The binder covers a surface of a DUF3598 domain-containing protein from Actinomycetota that combines a partly hydrophobic N-terminal helical region with nearby charged loops. Nothing here was measured: all structures and effects on binding are computed.

Target sequence: MRAAISKMPIIAEHLGEWRGEYIHIAADGTIVDRHASHLYCRIPEDGSFDILQTNTYTWADGREEAFDFGGRLDENGVCHFDTDRIVGEMSQVDDQTIVLTWSYKDDPDNYLYELIQLSRDGRHKCRTWQWMDGDRLVKRTVINEFKVA

Starting design, a 93-residue minibinder: KELTLVDRIFEVQSLKDVAKEAKKAGDKKGFKKALDNLVQFTKDSIRALKKVGEDPDEIQIFKNFAVKKLKVIIDDPKEVEEYEKQFQEIINQ

The two are predicted to dock like this:
């Protein structure tokens, strides 16, 4: 049996499927993109990762993209991910909150801060991204997702 | 066959949802039934996880998850505390 949930207990809340929407907002407050999201978060049976999530995005014009994120927990309960596309880490701050820092590998001078806030009953989560270029905020992403029943 | 830790987490969430819906509807009988099912399933799950040798830290996290869901549907914190004591006693045996 895996010990991943004891190292980062909030994982128990995030397992399963979620649906929602991303809204990407320029620094001046204008919406520059939006799309649907579907998340599938699980603990893989083969032990390849401590947690594995597939994100599928769907735009109004029918375009679809999907990405996998595998994480490995260290001894301090910090989850590290290093995919073909992104690299970063996340930590549980309290019973409802995760903080992440990460960057795209093809744009390593830029980085993101993400806050994930879980509702008390575990059925809703909101996430925010701050897109940083050095010390300058260049974009925000706001996300609302609901657990699929 | 045997429910995994993850299966049991999903079932606790599902049973909490049934209880929450009954409470929202004012269905006191349905709420009591759903609450009893959640509490009993949690106790049975702790016993089953212990029997198959699940990591004690993972069992503790499962118990904490169930208690968190009880706090969503039970208004009286003393009632939740009593259930948590019962769960912890089973863990400790």
């Amino acid at each position: 049996m895996r010990a991943a949930i004891s190292k980062m207990p909030i994982i128990a809340e995030h397992l399963g499927e979620w649906r929602g929407e991303y809204i990407h907002i320029a620094a001046d407050g204008t919406i520059v993109d939006r799309h649907a999201s579907h998340l599938y978060c699980r603990i893989p049976e083969d032990g390849s990762f401590d947690i594995l999530q597939t994100n599928t995005y769907t735009w109004a014009d029918g375009r679809e993209e999907a990405f996998d994120f595998g994480g490995r927990l260290d001894e301090n309960g910090v989850c590290h991910f290093d995919t073909d596309r992104i690299v970063g880490e996340m930590s549980q701050v309290d019973d409802q909150t995760i903080v992440l820092t990460w960057s795209y590998k093809d744009d390593p001078d830029n980085y993101l801060y993400e806050l994930i806030q879980l509702s008390r009953d575990g059925r809703h989560k909101c996430r925010t991204w701050q897109w940083m270029d050095g010390d300058r905020l260049v974009k925000r992403t706001v996300i609302n997702e609901f657990k699929v029943a | 066959k045997e429910l995994t830790l993850v299966d049991r987490i999903f079932e606790v969430q599902s049973l909490k949802d049934v209880a929450k819906e009954a409470k929202k509807a004012g269905d006191k009988k349905g709420f009591k039934k759903a609450l009893d099912n959640l509490v009993q399933f949690t106790k049975d799950s702790i016993r089953a996880l212990k029997k198959v040798g699940e990591d004690p830290d993972e069992i503790q996290i499962f118990k904490n998850f169930a208690v968190k869901k009880l706090k969503v549907i039970i208004d009286d914190p003393k009632e939740v505390e009593e259930y948590e004591k019962q769960f912890q006693e089973i863990i400790n045996q």

The binder meets this surface with helices 1 and 3. Each trial alters the incumbent, the best design so far.

## Trial 1

Q13R, D17E, E58G and F65Y span both helices. Binder Q13 grazes target G122, R123 and K147, D17 forms a salt bridge with target R123, E58 hydrogen-bonds to target S6, and F65 rests against target A12 and E13. The variant ranks far worse. It cannot be placed reliably, so the cause is unclear, although glycine necessarily removes E58's side-chain bonds.

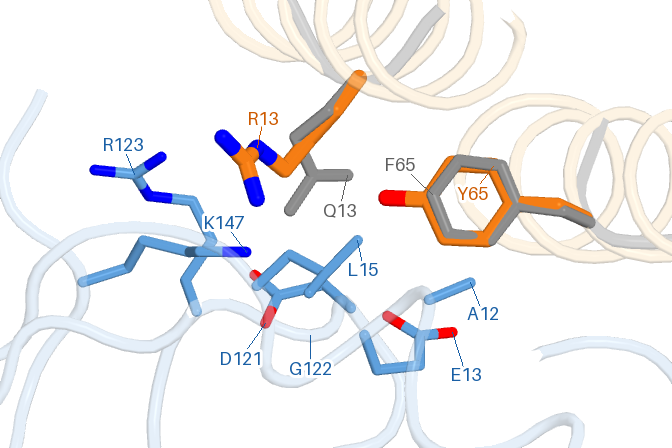
Q13R and F65Y overlaid on the incumbent's pose near target A12, E13 and R123, with old side chains gray, new ones orange and target residues blue. Here and below, any dashes link polar atoms that lie close in one sampled model; the text counts only contacts that most of the models share.

## Trial 2

F10E, K16Y, K20R and E58M replace a ring lying against target L15 and G16, two lysines bonded to target D121, and the partner of target S6. Predicted affinity decreases sharply. No dependable complex emerges, and lost polar bonds are only a possible explanation.

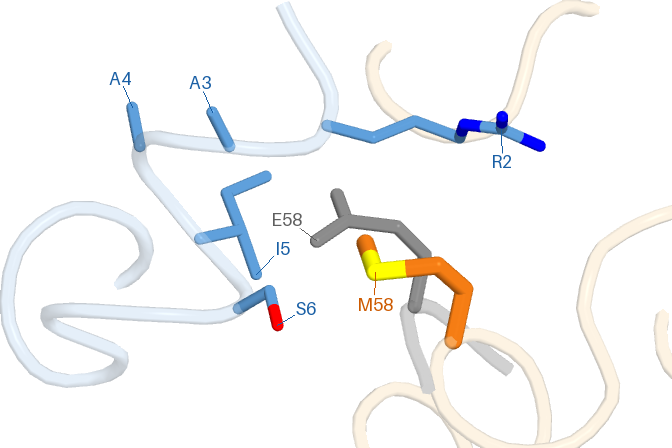
E58M beside target A3, I5 and S6.

## Trial 3

V6E puts a charge where valine contacts target L15. The change is predicted to weaken binding. Glutamate still meets L15, while the binder gains bonds to target R2 and R120 and its E58 loses contact with target A3. An unpaired carboxylate beside leucine may be costly.

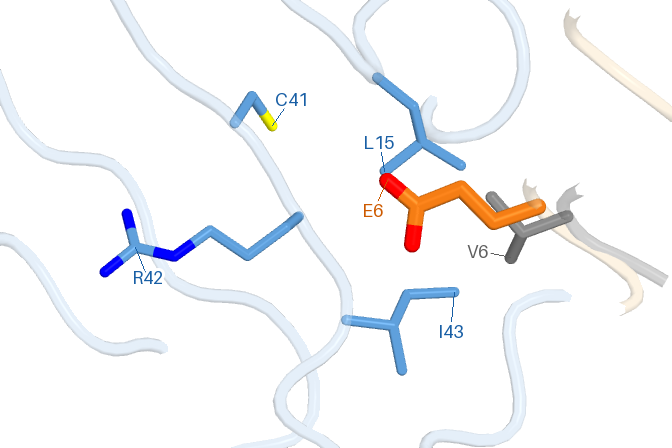
V6E beside target L15, R42 and I43.

## Trial 4

F10I, Q13R, D57E and K68F come together. Binder F10 covers target L15, Q13 and D57 make glancing contacts, and K68 bonds to target E13 and the D95 backbone. This design ranks much worse. Its placement is uncertain, but phenylalanine cannot supply lysine's salt bridge or hydrogen bond, which may contribute.

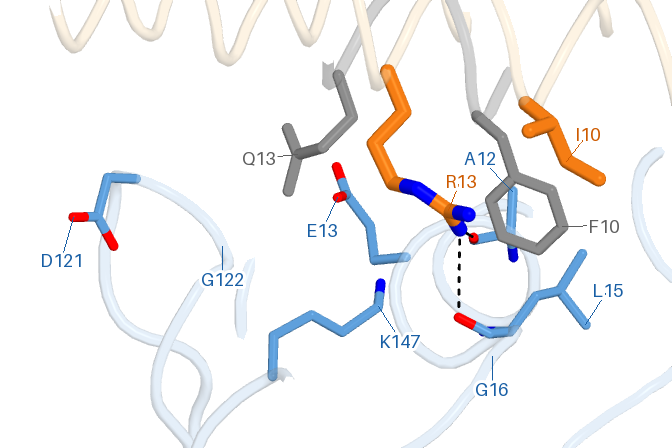
Q13R and F10I near target L15, G16 and G122.

## Trial 5

L5M, F10K, Q13K and D57T alter the ring on target L15 and three peripheral residues, including binder L5, which brushes target M1 and I5. Binding is predicted to weaken greatly. Without a trustworthy pose, the loss cannot be traced to any one change.

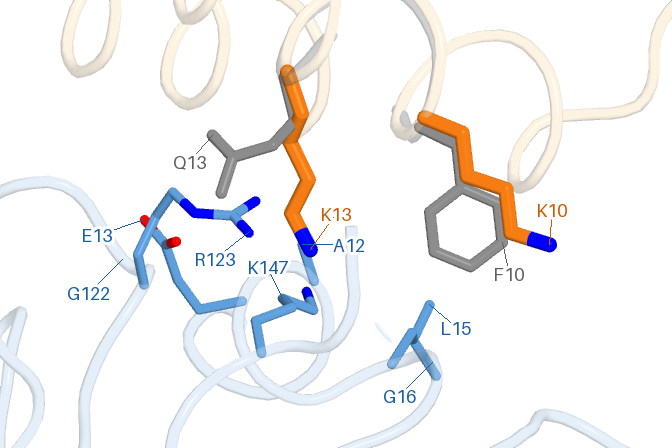
Q13K and F10K overlaid on the incumbent's pose near target L15, R123 and K147.

## Trial 6

D17S, D57N, E58D and K71L affect the salt bridge to target R123, the hydrogen bonds to target S6, and light contacts with target S6 and R120. Predicted affinity decreases steeply. The new contacts are unresolved; the shorter side chains at binder positions 17 and 58 may miss their partners.

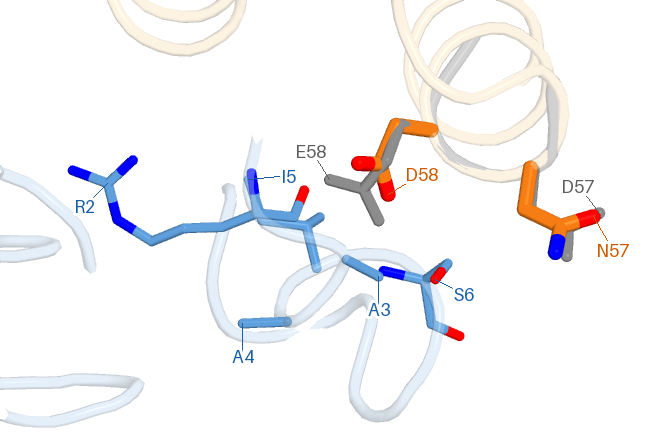
E58D and D57N overlaid on the incumbent's pose near target A3, I5 and S6.

## Trial 7

K16M accompanies A34H, D36K and D57N. Binder K16 hydrogen-bonds to the target D121 backbone, while the other three have little or no target contact. The ranking is essentially unchanged, and the incumbent stays. Methionine lies against D121 and binder Q13 takes up a bond to that backbone, possibly compensating.

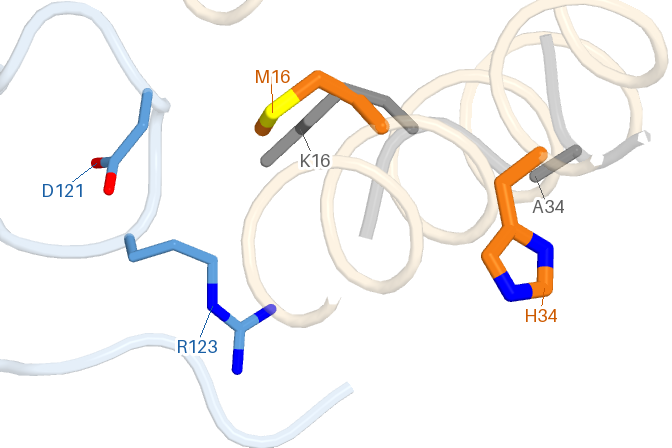
K16M and A34H, with target D121 and R123.

## Trial 8

V6E returns with I46L, I61A and F65Y. Binder V6 touches target L15, I61 touches target I5, S6 and P9, and F65 touches target A12 and E13; I46 is outside the interface. Predicted affinity increases, and all four changes carry forward.

Binder E6 now also reaches target R42 and hydrogen-bonds to the target I43 backbone. A61 gives up target P9, Y65 keeps the old ring's partners, and binder I9 and E58 gain contacts with target I5. The smaller alanine may let the helices settle so that E6 finds the partner it lacked in trial 3, but no single change can be credited.

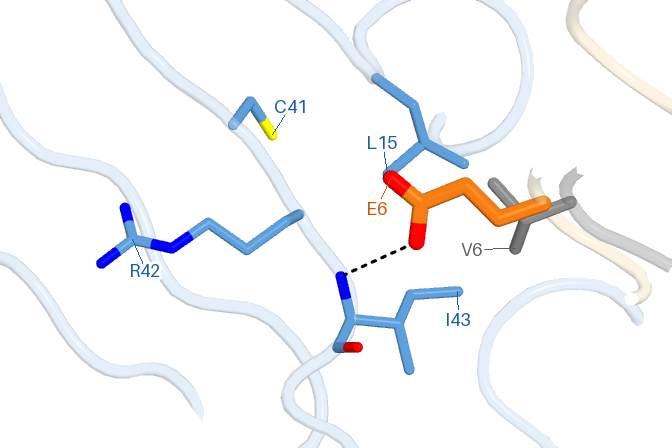
V6E with target L15, C41, R42 and I43.

## Trial 9

E6D, E54D, E58H and K68A alter a loop residue without steady contact and the side chains bonded to target I43, S6 and E13. The result ranks far below the incumbent. No reliable pose is found, plausibly because several polar anchors are disturbed at once.

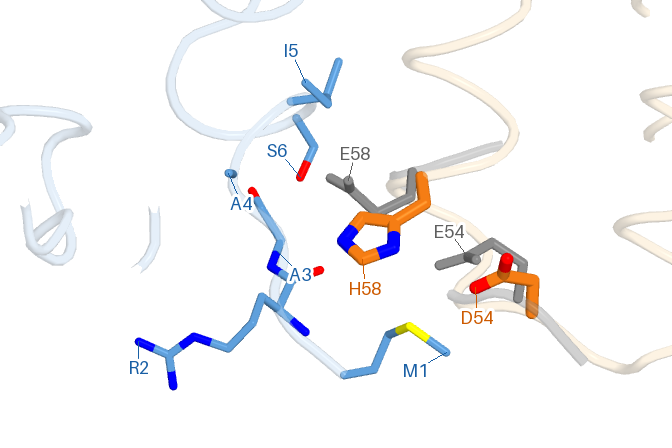
E58H and E54D overlaid on the incumbent's pose near target R2, A3 and S6.

## Trial 10

K1S, E6V, F10E and D57N change two marginal residues and two that touch target L15, including the glutamate bonded to target I43. Predicted affinity holds about level, and the changes are not kept. Valine retains only L15, E10 has no steady contact, and binder Q13 gains a bond to the target G122 backbone. Neither E6 nor the ring at position 10 appears indispensable.

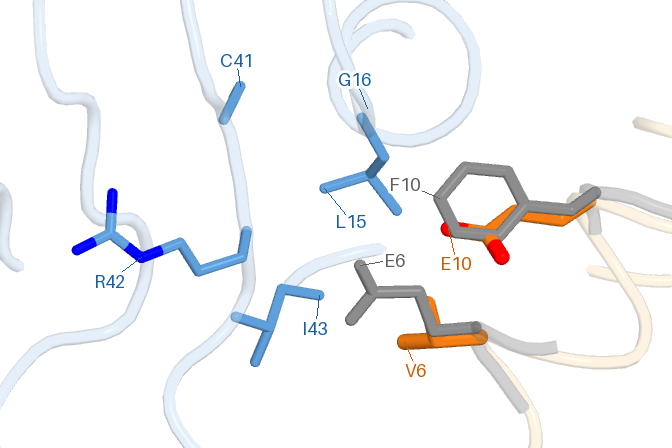
E6V and F10E near target L15, G16 and I43.

## Trial 11

F10L alone replaces the ring against target L15 and G16. It is predicted to strengthen binding and joins the incumbent. Leucine keeps the L15 contact, and binder I9 now reaches that residue too. The smaller side chain probably allows a closer hydrophobic fit.

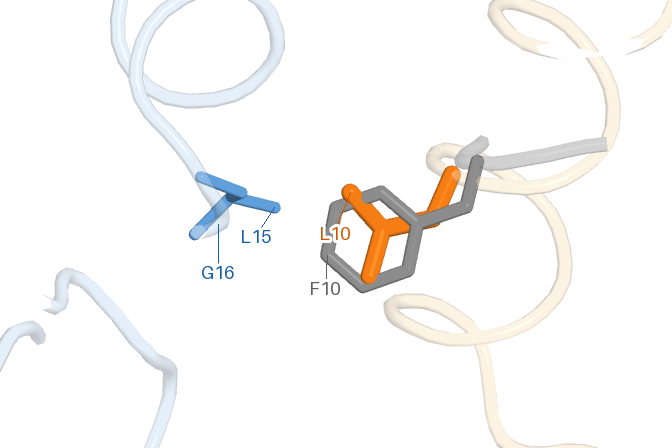
F10L beside target L15 and G16.

## Trial 12

E6K, L10Y, K16G and D55A replace residues that meet target R42, L15, D121 and, faintly, M1, respectively. Predicted affinity decreases greatly. The arrangement is uncertain, though lysine could repel target R42 and glycine could destabilize binder helix 1.

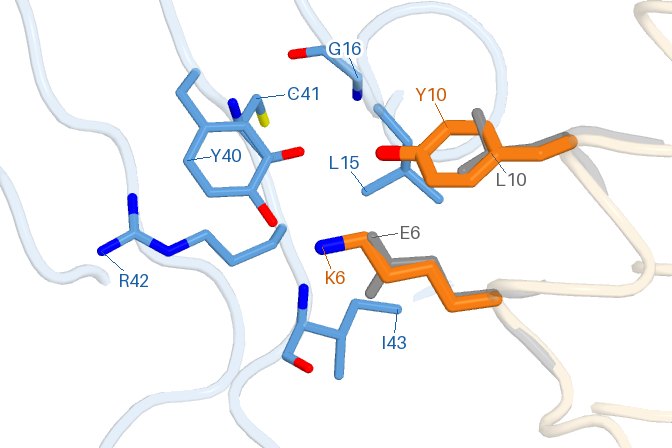
E6K and L10Y overlaid on the incumbent's pose near target L15, R42 and I43.

## Trial 13

I9F enlarges a side chain nestled among target I5, A12 and L15. This single change ranks far worse. Phenylalanine keeps I5 and A12 but loses L15, and hydrogen bonds shift at binder E58 and K68. The site seems to fit a branched aliphatic group better than a broad, rigid ring.

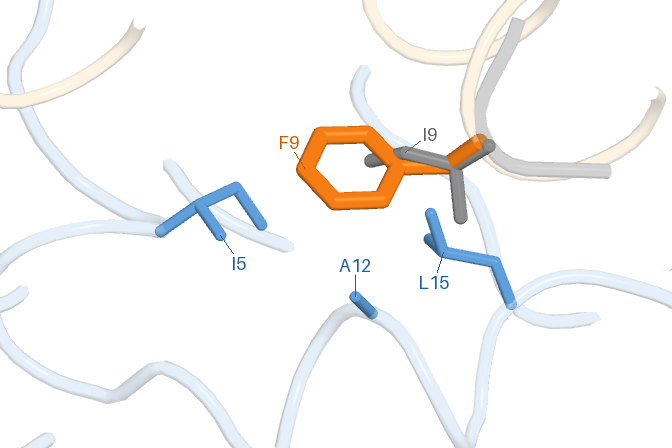
I9F among target I5, A12 and L15.

## Trial 14

E6K, I9E, E54D and Y65I alter contacts with target R42, the I5/A12/L15 patch, M1 (marginally) and A12/E13, respectively. The combination is predicted to weaken binding severely. Its contacts cannot be assigned, but placing a charge in the hydrophobic patch is one likely penalty.

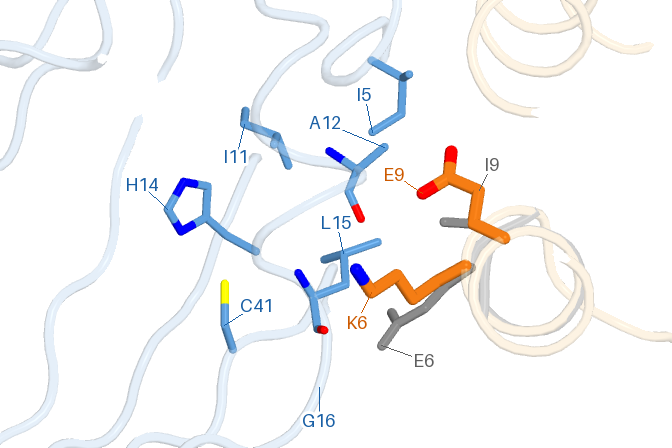
E6K and I9E overlaid on the incumbent's pose near target I5, A12 and L15.

## Trial 15

D55I changes a loop residue that skims target M1 and A3. The variant ranks about the same and is set aside. Isoleucine leans on target M1 and R2, contacts perhaps too exposed to add much.

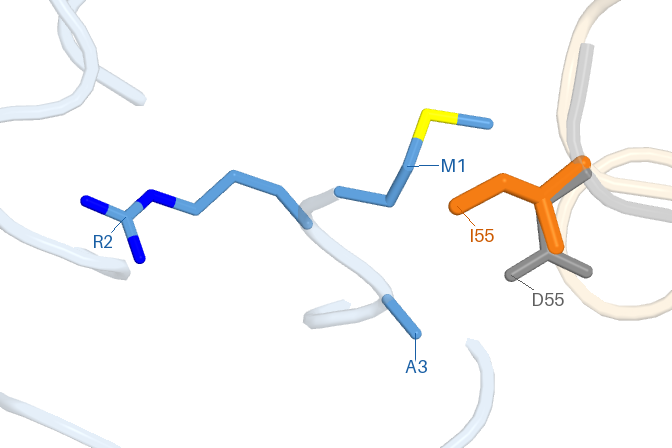
D55I beside target M1, R2 and A3.

## Trial 16

E58M, now alone, replaces a glutamate that touches target A3 and I5 and hydrogen-bonds to the target's I5 and S6 backbone and S6 side chain. Predicted affinity decreases. Methionine preserves the packing but none of the hydrogen bonds, suggesting that the carboxylate matters here.

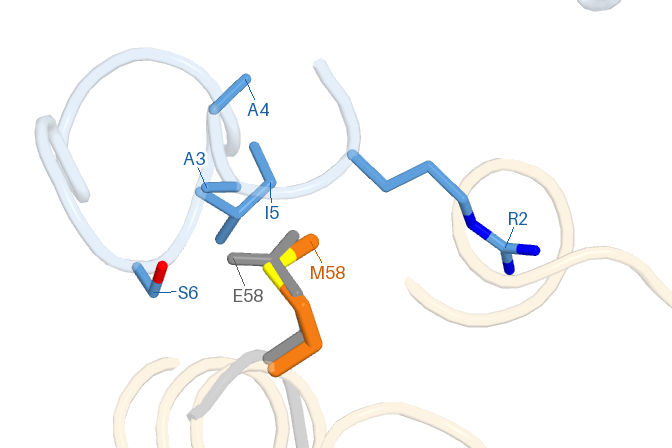
E58M with target A3, A4, I5 and S6.

## Trial 17

K16M, K20N, A48E and V67I replace both lysines bonded to target D121 and two residues without steady target contact. The design ranks better and becomes the incumbent.

Binder M16 rests on target D121, N20 only grazes it, and Q13 bonds to its backbone instead of target K147. Binder V72 gains contact with target R120, while K68 loses a bond to target Q96. K16M gave similar local contacts without a gain in trial 7, so the accompanying changes probably matter, though the contacts do not show how.

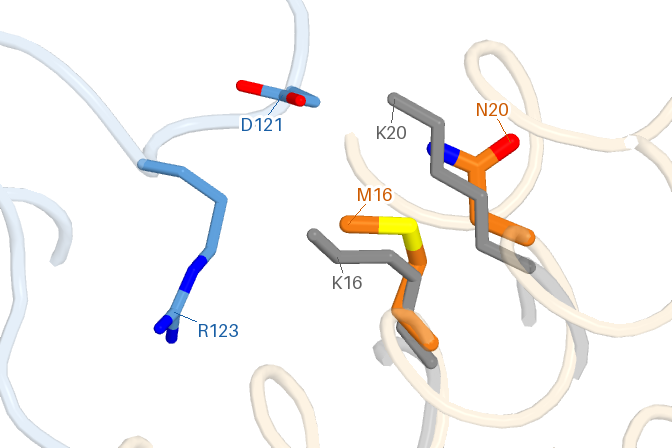
K16M and K20N near target D121 and R123.

## What the target favors

The best design comes from trial 17. It carries V6E, F10L, K16M, K20N, I46L, A48E, I61A, F65Y and V67I, and ranks far better than the start.

Final sequence: KELTLEDRILEVQSLMDVANEAKKAGDKKGFKKALDNLVQFTKDSLRELKKVGEDPDEIQAFKNYAIKKLKVIIDDPKEVEEYEKQFQEIINQ

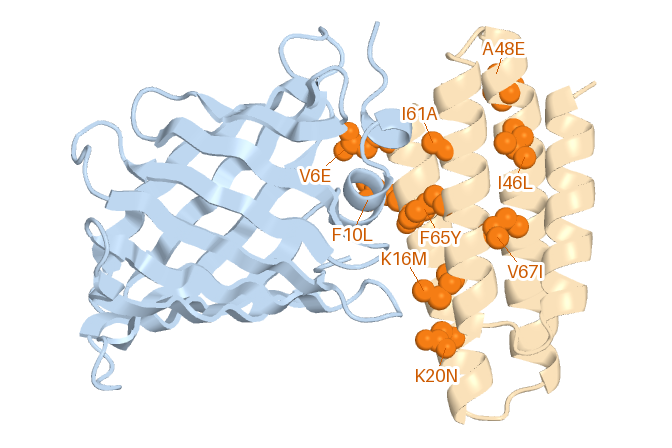
The final complex, with the target pale blue, the binder pale orange and side chains that differ from the start as orange spheres.

On binder helix 1, the predictions favor medium-sized aliphatic side chains: isoleucine at 9 against target I5, A12 and L15, and leucine at 10 against L15. Phenylalanine does worse at both, especially at 9. Glutamate at 6 appears suitable when it reaches the target I43 backbone, but is unfavorable when added alone to the starting design. Binder Q13, M16 and D17 meet target D121 and R123 through a hydrogen bond, packing and a salt bridge, though none is tested alone.

On helix 3, the clearest preference is glutamate at 58, hydrogen-bonded to target I5 and S6. The best design also has a small residue at 61, an aromatic at 65, lysines at 68 and 69 facing target E13, and K71 and V72 against target R120, with their individual contributions unresolved. The predictions argue against a ring at 9, against losing the carboxylate at 58 and, less certainly, against lysine at 6 or removal of lysine at 68.